Biochemist: The target is a bacterial protein containing a TonB C-terminal domain. Its sequence is MLRHPDIQYFVLLKRVFKTTFDPIGALRAAFTNNQITRGSVETVLGVTLDAKGNLAELFVFKSSGISEYDQETLRTIRASAPFSTPPQKLLDAEGVIRMSWTFTVYL

Our starting nanobody, numbered sequentially along its chain, is QVQLVESGGGPVEAGGSLRLSCAASGRTRSIYAMAWFRQAPGKEREFLSVLFWSTGETSIADSVKGRFTMSRDPAKITVYLQMNGLKPEDTAVYYCAALRRPRGDLGGFNYNGFDWGQGTQVTVSS

A model of the two together, with the target as the first chain:
């Protein structure tokens, strides 16, 4: 299946995150302490890369309510840096790409 | 792309109140959530609140819970941040963000972009 070139960049990033992300350990204590009250755990991150694929900004848009899980999502982004060079067309006027990434684990 | 314009900032005395507005335009049907952040000079941007567009549900950061509340006017595609009991440490540029509807797969990862507004300055004097 052919994909639009812009979508391919995000698919590459997703593959790196999927390889790096290890939520089981991060959730073990929350599971033991009955902190998980929903069918899923979700963190939404803001991720900004510069024109060379270096991480420029990283922050939490939405916490999962589980600090260890949020920290694992942040670790995943930091450990995956630096990223592949973004295609020029994805850069904004400031020369960066601003992405939101949602990390969801279904339980 | 969503364009965001913040307003309502300015000087205010400690203990006072301000109401910030953020009006969205452009591809607003793609909005999943809108959020407020702030940034003091030399510090990282701090999350304050988020509002999910489809339900109107909000979440407020613990650091401002009880003082700040977030609301919306869906007809104007505008969110508000009501700030009460302002303190000098609330002095910052306040930013609005719009999170666009995520695109995802069954693997529990999804992505989209987000847009920032230009910011509005709030200065709280003692």
């Amino acid at each position: 299946m052919l994909r639009h070139p812009d979508i391919q960049y995000f698919v590459l990033l997703k593959r790196v995150f999927k390889t790096t992300f290890d939520p089981i350990g991060a959730l073990r204590a929350a599971f033991t302490n009955n902190q998980i009250t929903r069918g899923s755990v979700e963190t939404v991150l803001g991720v900004t890369l510069d024109a060379k694929g270096n991480l420029a900004e990283l922050f939490v848009f939405k916490s999962s309510g589980i600090s260890e899980y949020d920290q694992e999502t942040l670790r995943t982004i930091r450990a995956s840096a630096p990223f592949s060079t973004p295609p020029q067309k994805l850069l904004d006027a400031e020369g960066v790409i601003r992405m939101s990434w949602t990390f969801t684990v279904y339980l | 792309q969503v364009q965001l314009v913040e307003s309502g900032g300015g000087p205010v005395e400690a203990g006072g109140s301000l109401r910030l507005s953020c009006a969205a335009s452009g591809r607003t049907r793609s909005i999943y959530a809108m959020a407020w952040f702030r940034q003091a000079p030399g510090k990282e941007r701090e999350f304050l609140s988020v509002l999910f567009w489809s339900t109107g549900e909000t979440s407020i950061a613990d650091s401002v819970k009880g003082r700040f509340t977030m609301s919306r006017d869906p007809a104007k595609i505008t969110v508000y941040l009501q700030m009460n009991g302002l303190k000098p440490e609330d002095t910052a540029v306040y930013y609005c963000a719009a999170l666009r509807r995520p695109r995802g797969d069954l693997g529990g990862f999804n992505y989209n972009g987000f847009d920032w507004g230009q910011g509005t300055q709030v200065t709280v004097s003692s």

Where is the site?

Structural biologist: It spans the target's strands and a neighbouring helix, met mainly by the nanobody's CDR3 loop and some framework residues. The structures and binding effects here are plausible, but all are computed, not measured.

Biochemist: With the start as the reference, what does leucine 99 to phenylalanine do in CDR3?

Structural biologist: Predicted affinity is lower. Leu99 rests against the target's Phe61, and the edited design has no reliable pose. A ring may crowd that spot.

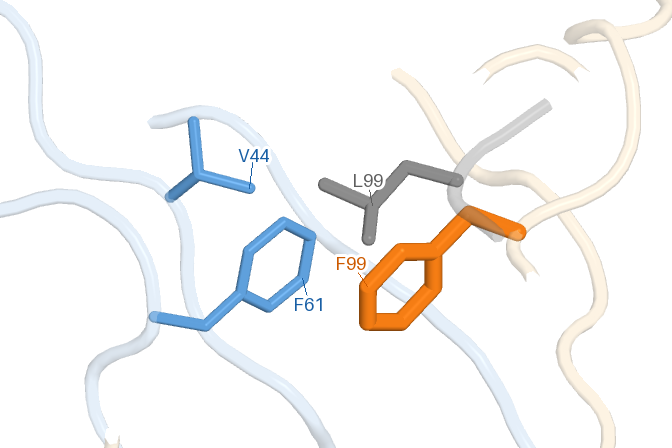
Leucine 99 to phenylalanine near target Val44 and Phe61, with old side chains gray, new ones orange and target residues blue. The close-ups each come from a single predicted structure, whose polar contacts are dashed; the description keeps to bonds found in a majority of the models.

Biochemist: And glycine 113 to leucine, also in CDR3?

Structural biologist: It ranks lower. Gly113 only grazes the target's Arg98, Met99 and Ser100, and with leucine the placement becomes uncertain.

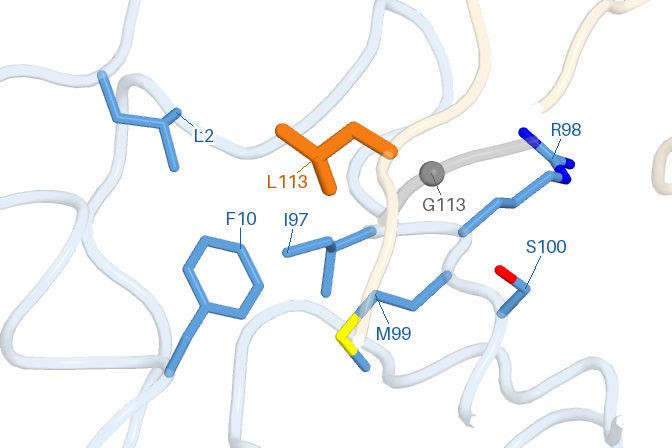
Glycine 113 to leucine near target Arg98, Met99 and Ser100.

Biochemist: What about glycine 113 to methionine?

Structural biologist: Another predicted loss, again without a dependable pose. Even an unbranched side chain fares poorly, so glycine's smallness or backbone freedom may matter.

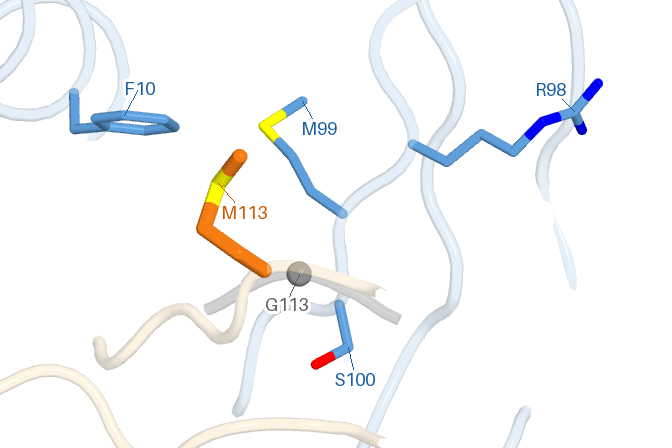
Glycine 113 to methionine near target Phe10 and Met99.

Biochemist: Suppose we combine phenylalanine 52 to tryptophan, phenylalanine 109 to asparagine, tyrosine 111 to arginine and phenylalanine 114 to leucine.

Structural biologist: That is predicted to destabilize the complex. In the reference, CDR2's Phe52 meets the target's Lys62, CDR3's Phe109 and Tyr111 sit between its helix and strands, and Phe114 covers the strands. The new pose is unresolved, and no single edit can be blamed.

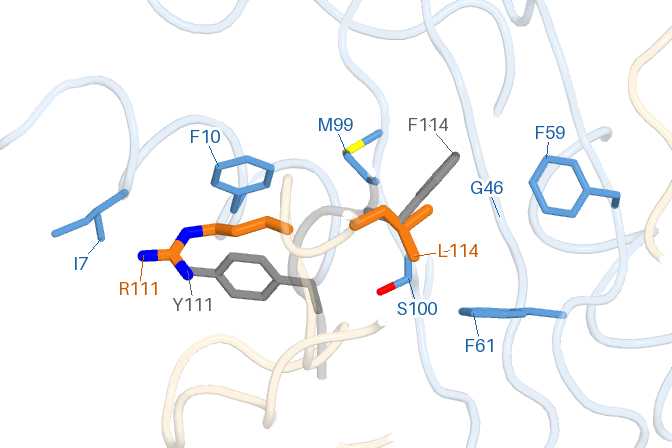
Phenylalanine 114 to leucine and tyrosine 111 to arginine near target Phe10, Phe59 and Phe61.

Biochemist: How about phenylalanine 52 to proline alone?

Structural biologist: Predicted affinity decreases, with no trustworthy pose. Proline removes the ring lying against the target's Lys62 and could also distort CDR2.

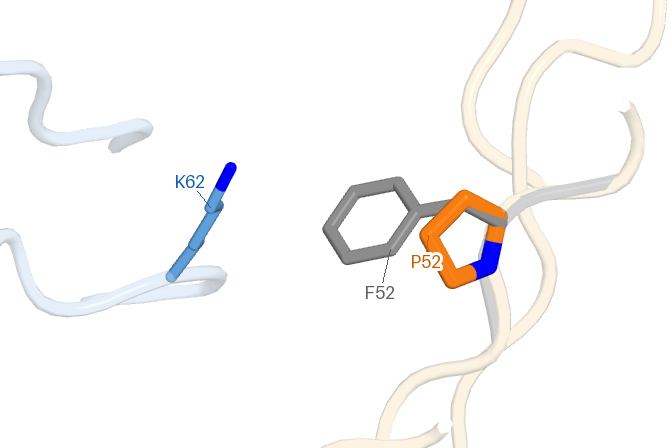
Phenylalanine 52 to proline near target Lys62, laid onto the earlier design's pose.

Biochemist: Take tyrosine 32 to histidine in CDR1, with phenylalanine 109 to methionine and phenylalanine 114 to isoleucine.

Structural biologist: The design ranks lower and cannot be placed reliably. Tyr32 only brushes the target's Glu42, whereas Phe109 nestles among its Phe17, Phe21 and Phe103. Perhaps greasy chains are poor substitutes for rings.

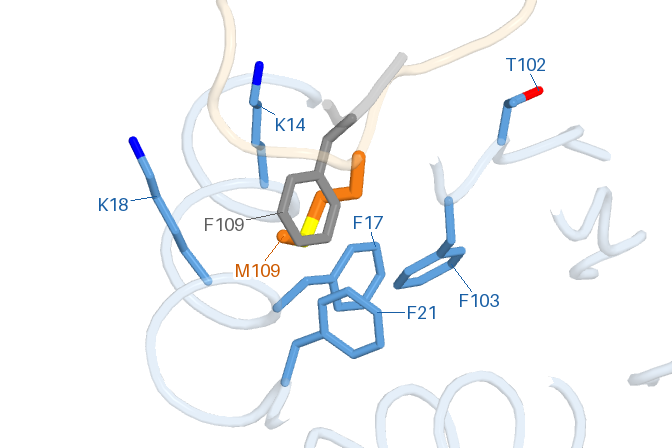
Phenylalanine 109 to methionine near target Phe17, Phe21 and Phe103.

Biochemist: And phenylalanine 52 to tyrosine, phenylalanine 109 to leucine, glycine 113 to serine and phenylalanine 114 to leucine?

Structural biologist: Predicted affinity is lower, and the pose is doubtful. The same CDR3 rings disappear, including the one against the target's Phe59 and Phe61, but the other edits could contribute.

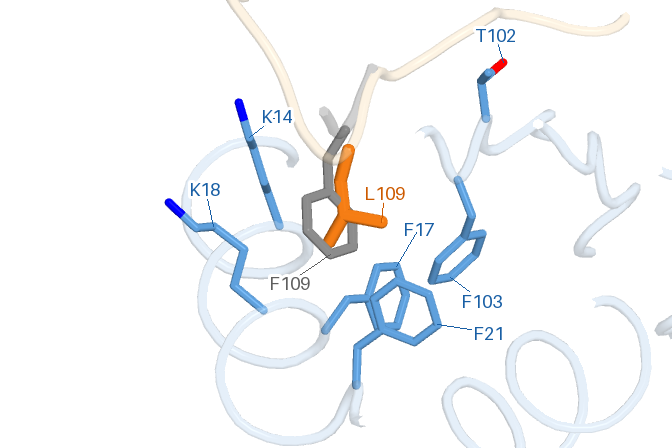
Phenylalanine 109 to leucine near target Phe17, Phe21 and Phe103.

Biochemist: What happens in CDR3 with glycine 108 to proline, tyrosine 111 to asparagine and asparagine 112 to glycine?

Structural biologist: A large predicted gain, making this the reference. Pro108 and Gly112 keep the backbone hydrogen bonds to the target's Thr104 and Ser100, and Asn111 still touches its Phe10 and Trp101. The binder's Phe109 even loses the target's Lys14, so contacts don't explain the gain. The loop's shape may suit the strand better.

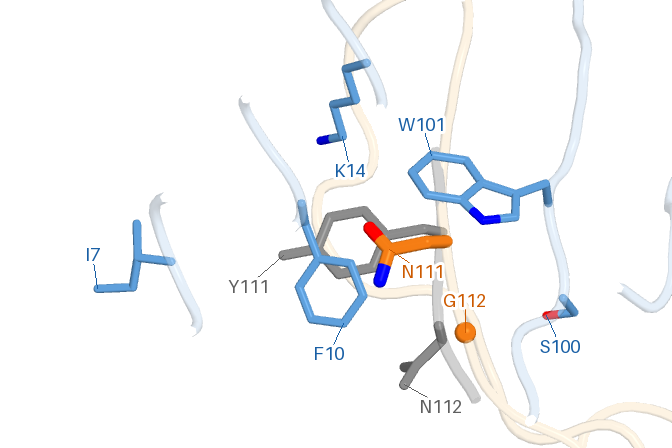
Tyrosine 111 to asparagine and asparagine 112 to glycine near target Phe10, Ser100 and Trp101.

Biochemist: From there, glycine 112 to isoleucine?

Structural biologist: Predicted affinity decreases sharply, leaving no credible pose. Glycine and asparagine both bond to the target's Ser100 through their backbone, and both adopt conformations difficult for isoleucine, which may be the reason.

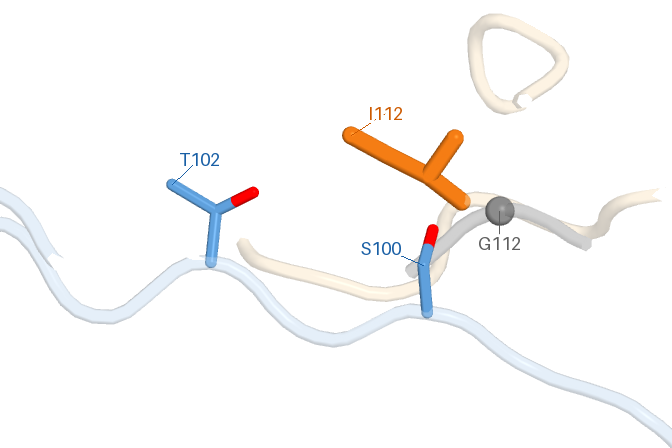
Glycine 112 to isoleucine near target Ser100 and Thr102.

Biochemist: Consider leucine 99 to isoleucine, phenylalanine 109 to glutamate, asparagine 110 to tyrosine and glycine 113 to serine.

Structural biologist: It ranks far lower, with uncertain placement. In the reference, Asn110 pairs with the backbone of the target's Thr102, and Phe109 occupies an aromatic pocket. Burying a charge there is one plausible cause.

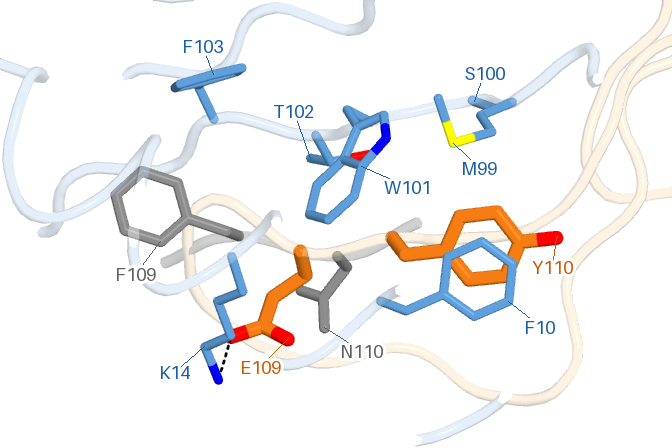
Phenylalanine 109 to glutamate and asparagine 110 to tyrosine near target Trp101, Thr102 and Phe103.

Biochemist: What about arginine 29 to serine, aspartate 105 to phenylalanine, asparagine 110 to glycine and asparagine 111 to phenylalanine?

Structural biologist: These are predicted to stabilize the complex, and all carry forward into the reference. Positions 29 and 105 make no lasting contact before or after, and Gly110 keeps the bond to the target's Thr102. Phe111 adds the target's Ile7 to Phe10 and Trp101, while the binder's Leu106 settles against the target's Phe10, Val11 and Lys14. Better hydrophobic coverage of the helix probably helps, though no edit is isolated.

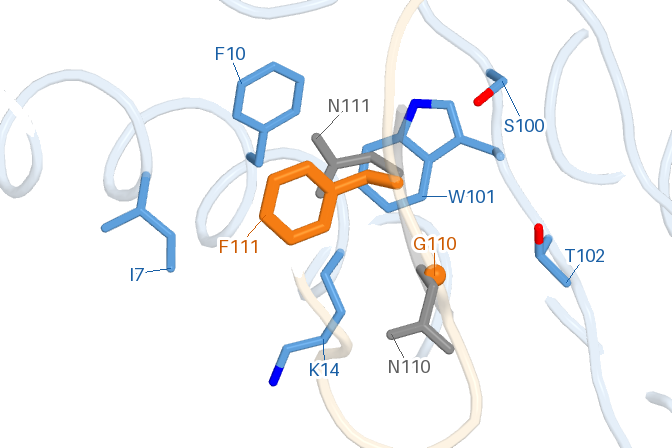
Asparagine 111 to phenylalanine and asparagine 110 to glycine near target Ile7, Phe10 and Trp101.

Biochemist: And proline 102 to glycine in CDR3?

Structural biologist: A large predicted loss. Neither residue stays in touch with the target, yet the binder's Leu106 leaves the helix and its Phe105 moves onto the target's Ile7, Phe10 and Val11. Proline's rigidity apparently holds the loop in a better arrangement.

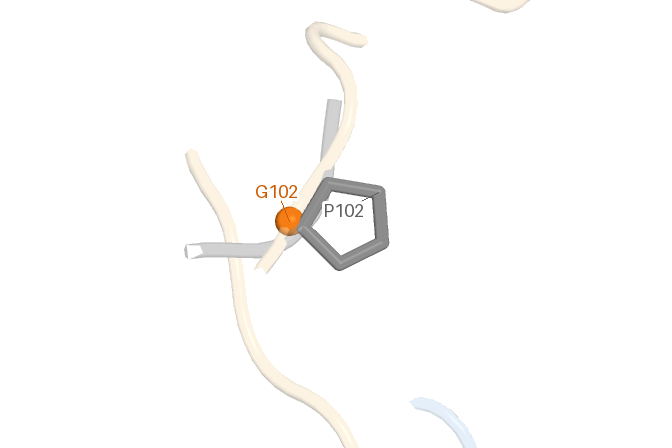
Proline 102 to glycine, with no target residue close enough to be drawn.

Biochemist: How do alanine 35 to tryptophan, glycine 112 to histidine and phenylalanine 114 to glutamate fare?

Structural biologist: Predicted affinity is much lower, with no convincing pose. CDR1's Ala35 and CDR3's Phe114 both contact the target's Phe61, so bulk or charge there could hurt, as could disturbing the backbone at 112.

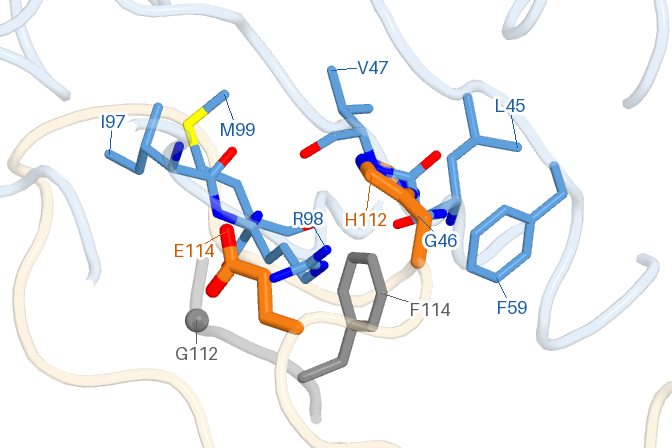
Phenylalanine 114 to glutamate and glycine 112 to histidine near target Phe59, Arg98 and Met99, laid onto the earlier design's pose.

Biochemist: Now glycine 110 to leucine, phenylalanine 111 to glutamine and phenylalanine 114 to glutamine?

Structural biologist: They are predicted to destabilize the complex greatly. Leu110 retains its backbone bond, but Gln111 loses the target's Ile7. Gln114 hydrogen-bonds to the backbone of the target's Met99 while giving up its Gly46, Phe59 and Phe61. The binder's Leu106 leaves the helix, and its Arg45 nears the like-charged target Arg98. The polar bond seems poor compensation.

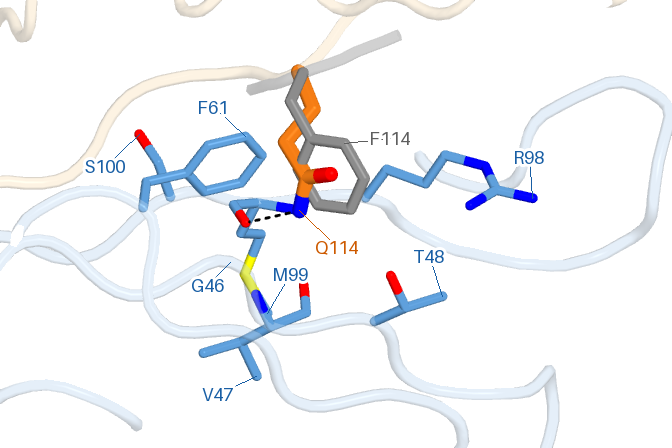
Phenylalanine 114 to glutamine near target Gly46, Phe61 and Met99.

Biochemist: What of valine 50 to serine, phenylalanine 52 to tryptophan and phenylalanine 109 to glutamate?

Structural biologist: This ranks much lower. Position 50 still skims the target's Phe61, and Trp52 adds its Val44 alongside Lys62. But Glu109 abandons the aromatic pocket, Pro108 loses its bond to the target's Thr104, and Leu106 loses the target's Val11 and Lys14. The emptied pocket is the likeliest cause.

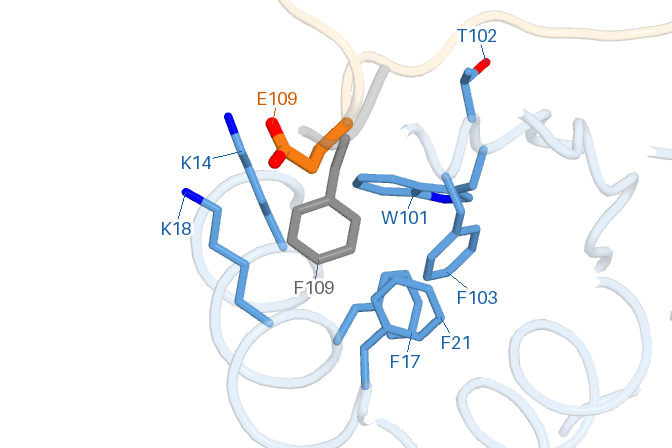
Phenylalanine 109 to glutamate near target Phe17, Phe21 and Phe103.

Biochemist: And arginine 103 to glutamate in CDR3?

Structural biologist: Predicted affinity increases, so this becomes the reference. Arginine only grazes the target's Asp6 and Phe10, whereas glutamate hydrogen-bonds to its His4. The binder's Leu99 gains the target's Val44, though Phe111 loses the target's Ile7. An acceptor seems to suit the histidine.

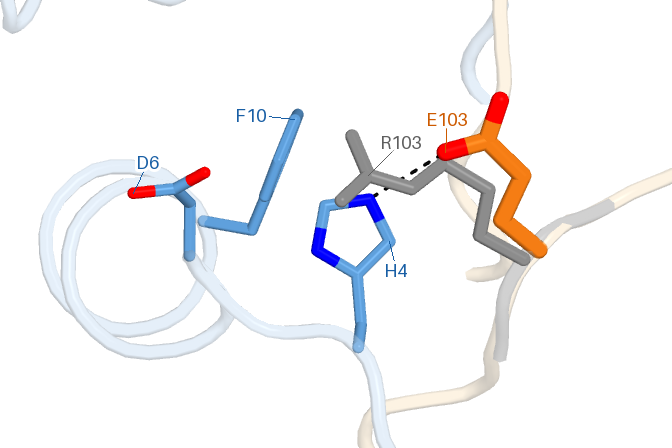
Arginine 103 to glutamate near target His4, Asp6 and Phe10.

Biochemist: Then leucine 99 to phenylalanine, glutamate 103 to leucine, glycine 112 to glutamate and phenylalanine 114 to leucine?

Structural biologist: A steep predicted loss, and the pose is unreliable. Leucine cannot keep the side-chain bond to the target's His4, and the other edits alter residues lying against its strands. Their effects can't be separated.

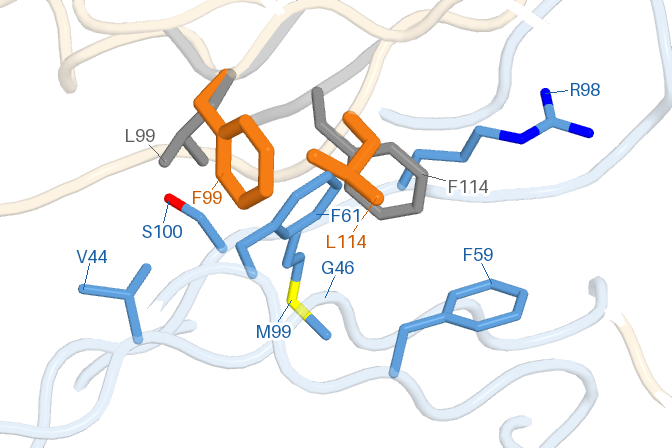
Phenylalanine 114 to leucine and leucine 99 to phenylalanine near target Val44 and Phe61, laid onto the earlier design's pose.

Biochemist: What does glycine 113 to phenylalanine do?

Structural biologist: It ranks lower. The ring reaches the target's Phe10, Ile97 and Met99, but glycine's backbone bond to the target's Ser100 goes, and the binder's Leu106 leaves the helix. The new contacts seem to cost better ones.

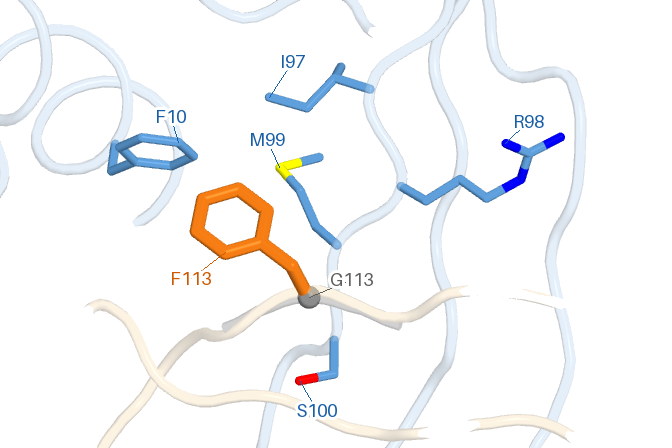
Glycine 113 to phenylalanine near target Phe10, Ile97 and Met99.

Biochemist: And phenylalanine 52 to tryptophan, phenylalanine 109 to tyrosine, phenylalanine 111 to leucine and phenylalanine 114 to threonine?

Structural biologist: Predicted affinity is far lower, without a secure pose. Rings that meet the target's Phe10 and Phe61 vanish, and Tyr109 adds a hydroxyl where the pocket is hydrophobic. Any of the edits might be responsible.

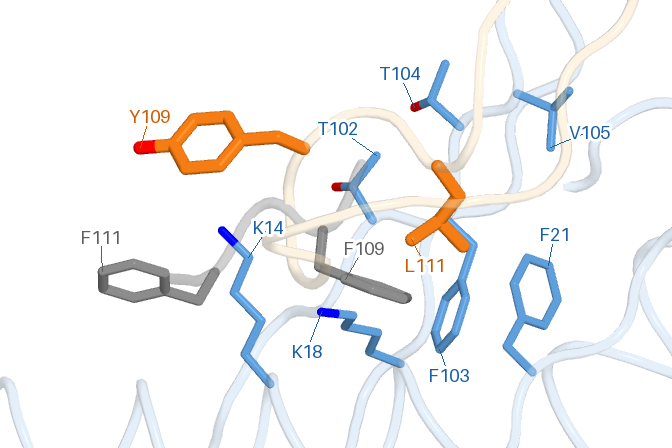
Phenylalanine 109 to tyrosine and phenylalanine 111 to leucine near target Lys14, Phe21 and Phe103.

Biochemist: Which design is best overall?

Structural biologist: The reference with Glu103, which also carries Ser29, Phe105, Pro108, Gly110, Phe111 and Gly112. It ranks far higher than the start, with a confidently predicted interface. Its sequence is QVQLVESGGGPVEAGGSLRLSCAASGRTSSIYAMAWFRQAPGKEREFLSVLFWSTGETSIADSVKGRFTMSRDPAKITVYLQMNGLKPEDTAVYYCAALRRPEGFLGPFGFGGFDWGQGTQVTVSS

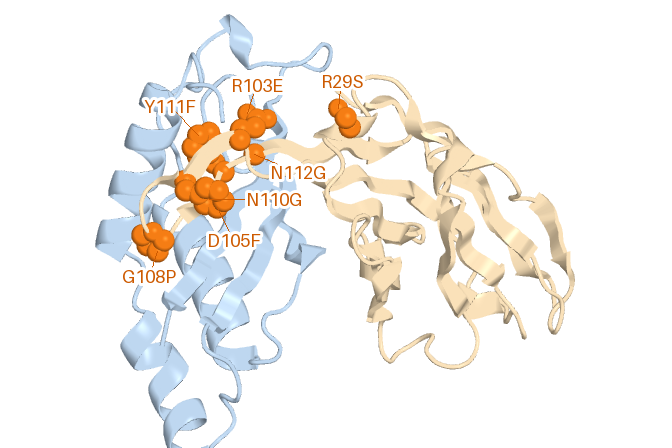
The final complex, with the target pale blue, the binder pale orange and side chains differing from the start as orange spheres.

Biochemist: So what does this target want from a binder?

Structural biologist: The predictions favor a CDR3 whose backbone runs along the target's strand from Ser100 to Thr104, here using Pro108, Gly110, Gly112 and Gly113, with Pro102 apparently bracing the loop. They favor hydrophobic side chains beside it: Phe109 in the aromatic pocket, Leu106 and Phe111 against the helix, and Phe114 and Leu99 by the target's Phe61. Asparagine also works at 111, and the rings at 109 and 114 are never replaced alone, so their importance is inferred.

The binder's Phe37, Phe52 and Trp116 cover more of the strands, and its Glu103 supplies an acceptor for the target's His4. The predictions disfavor polar or charged replacements at 109 and 114, any of the tested side chains at 113, isoleucine at 112, phenylalanine at 99, proline at 52 and glycine at 102.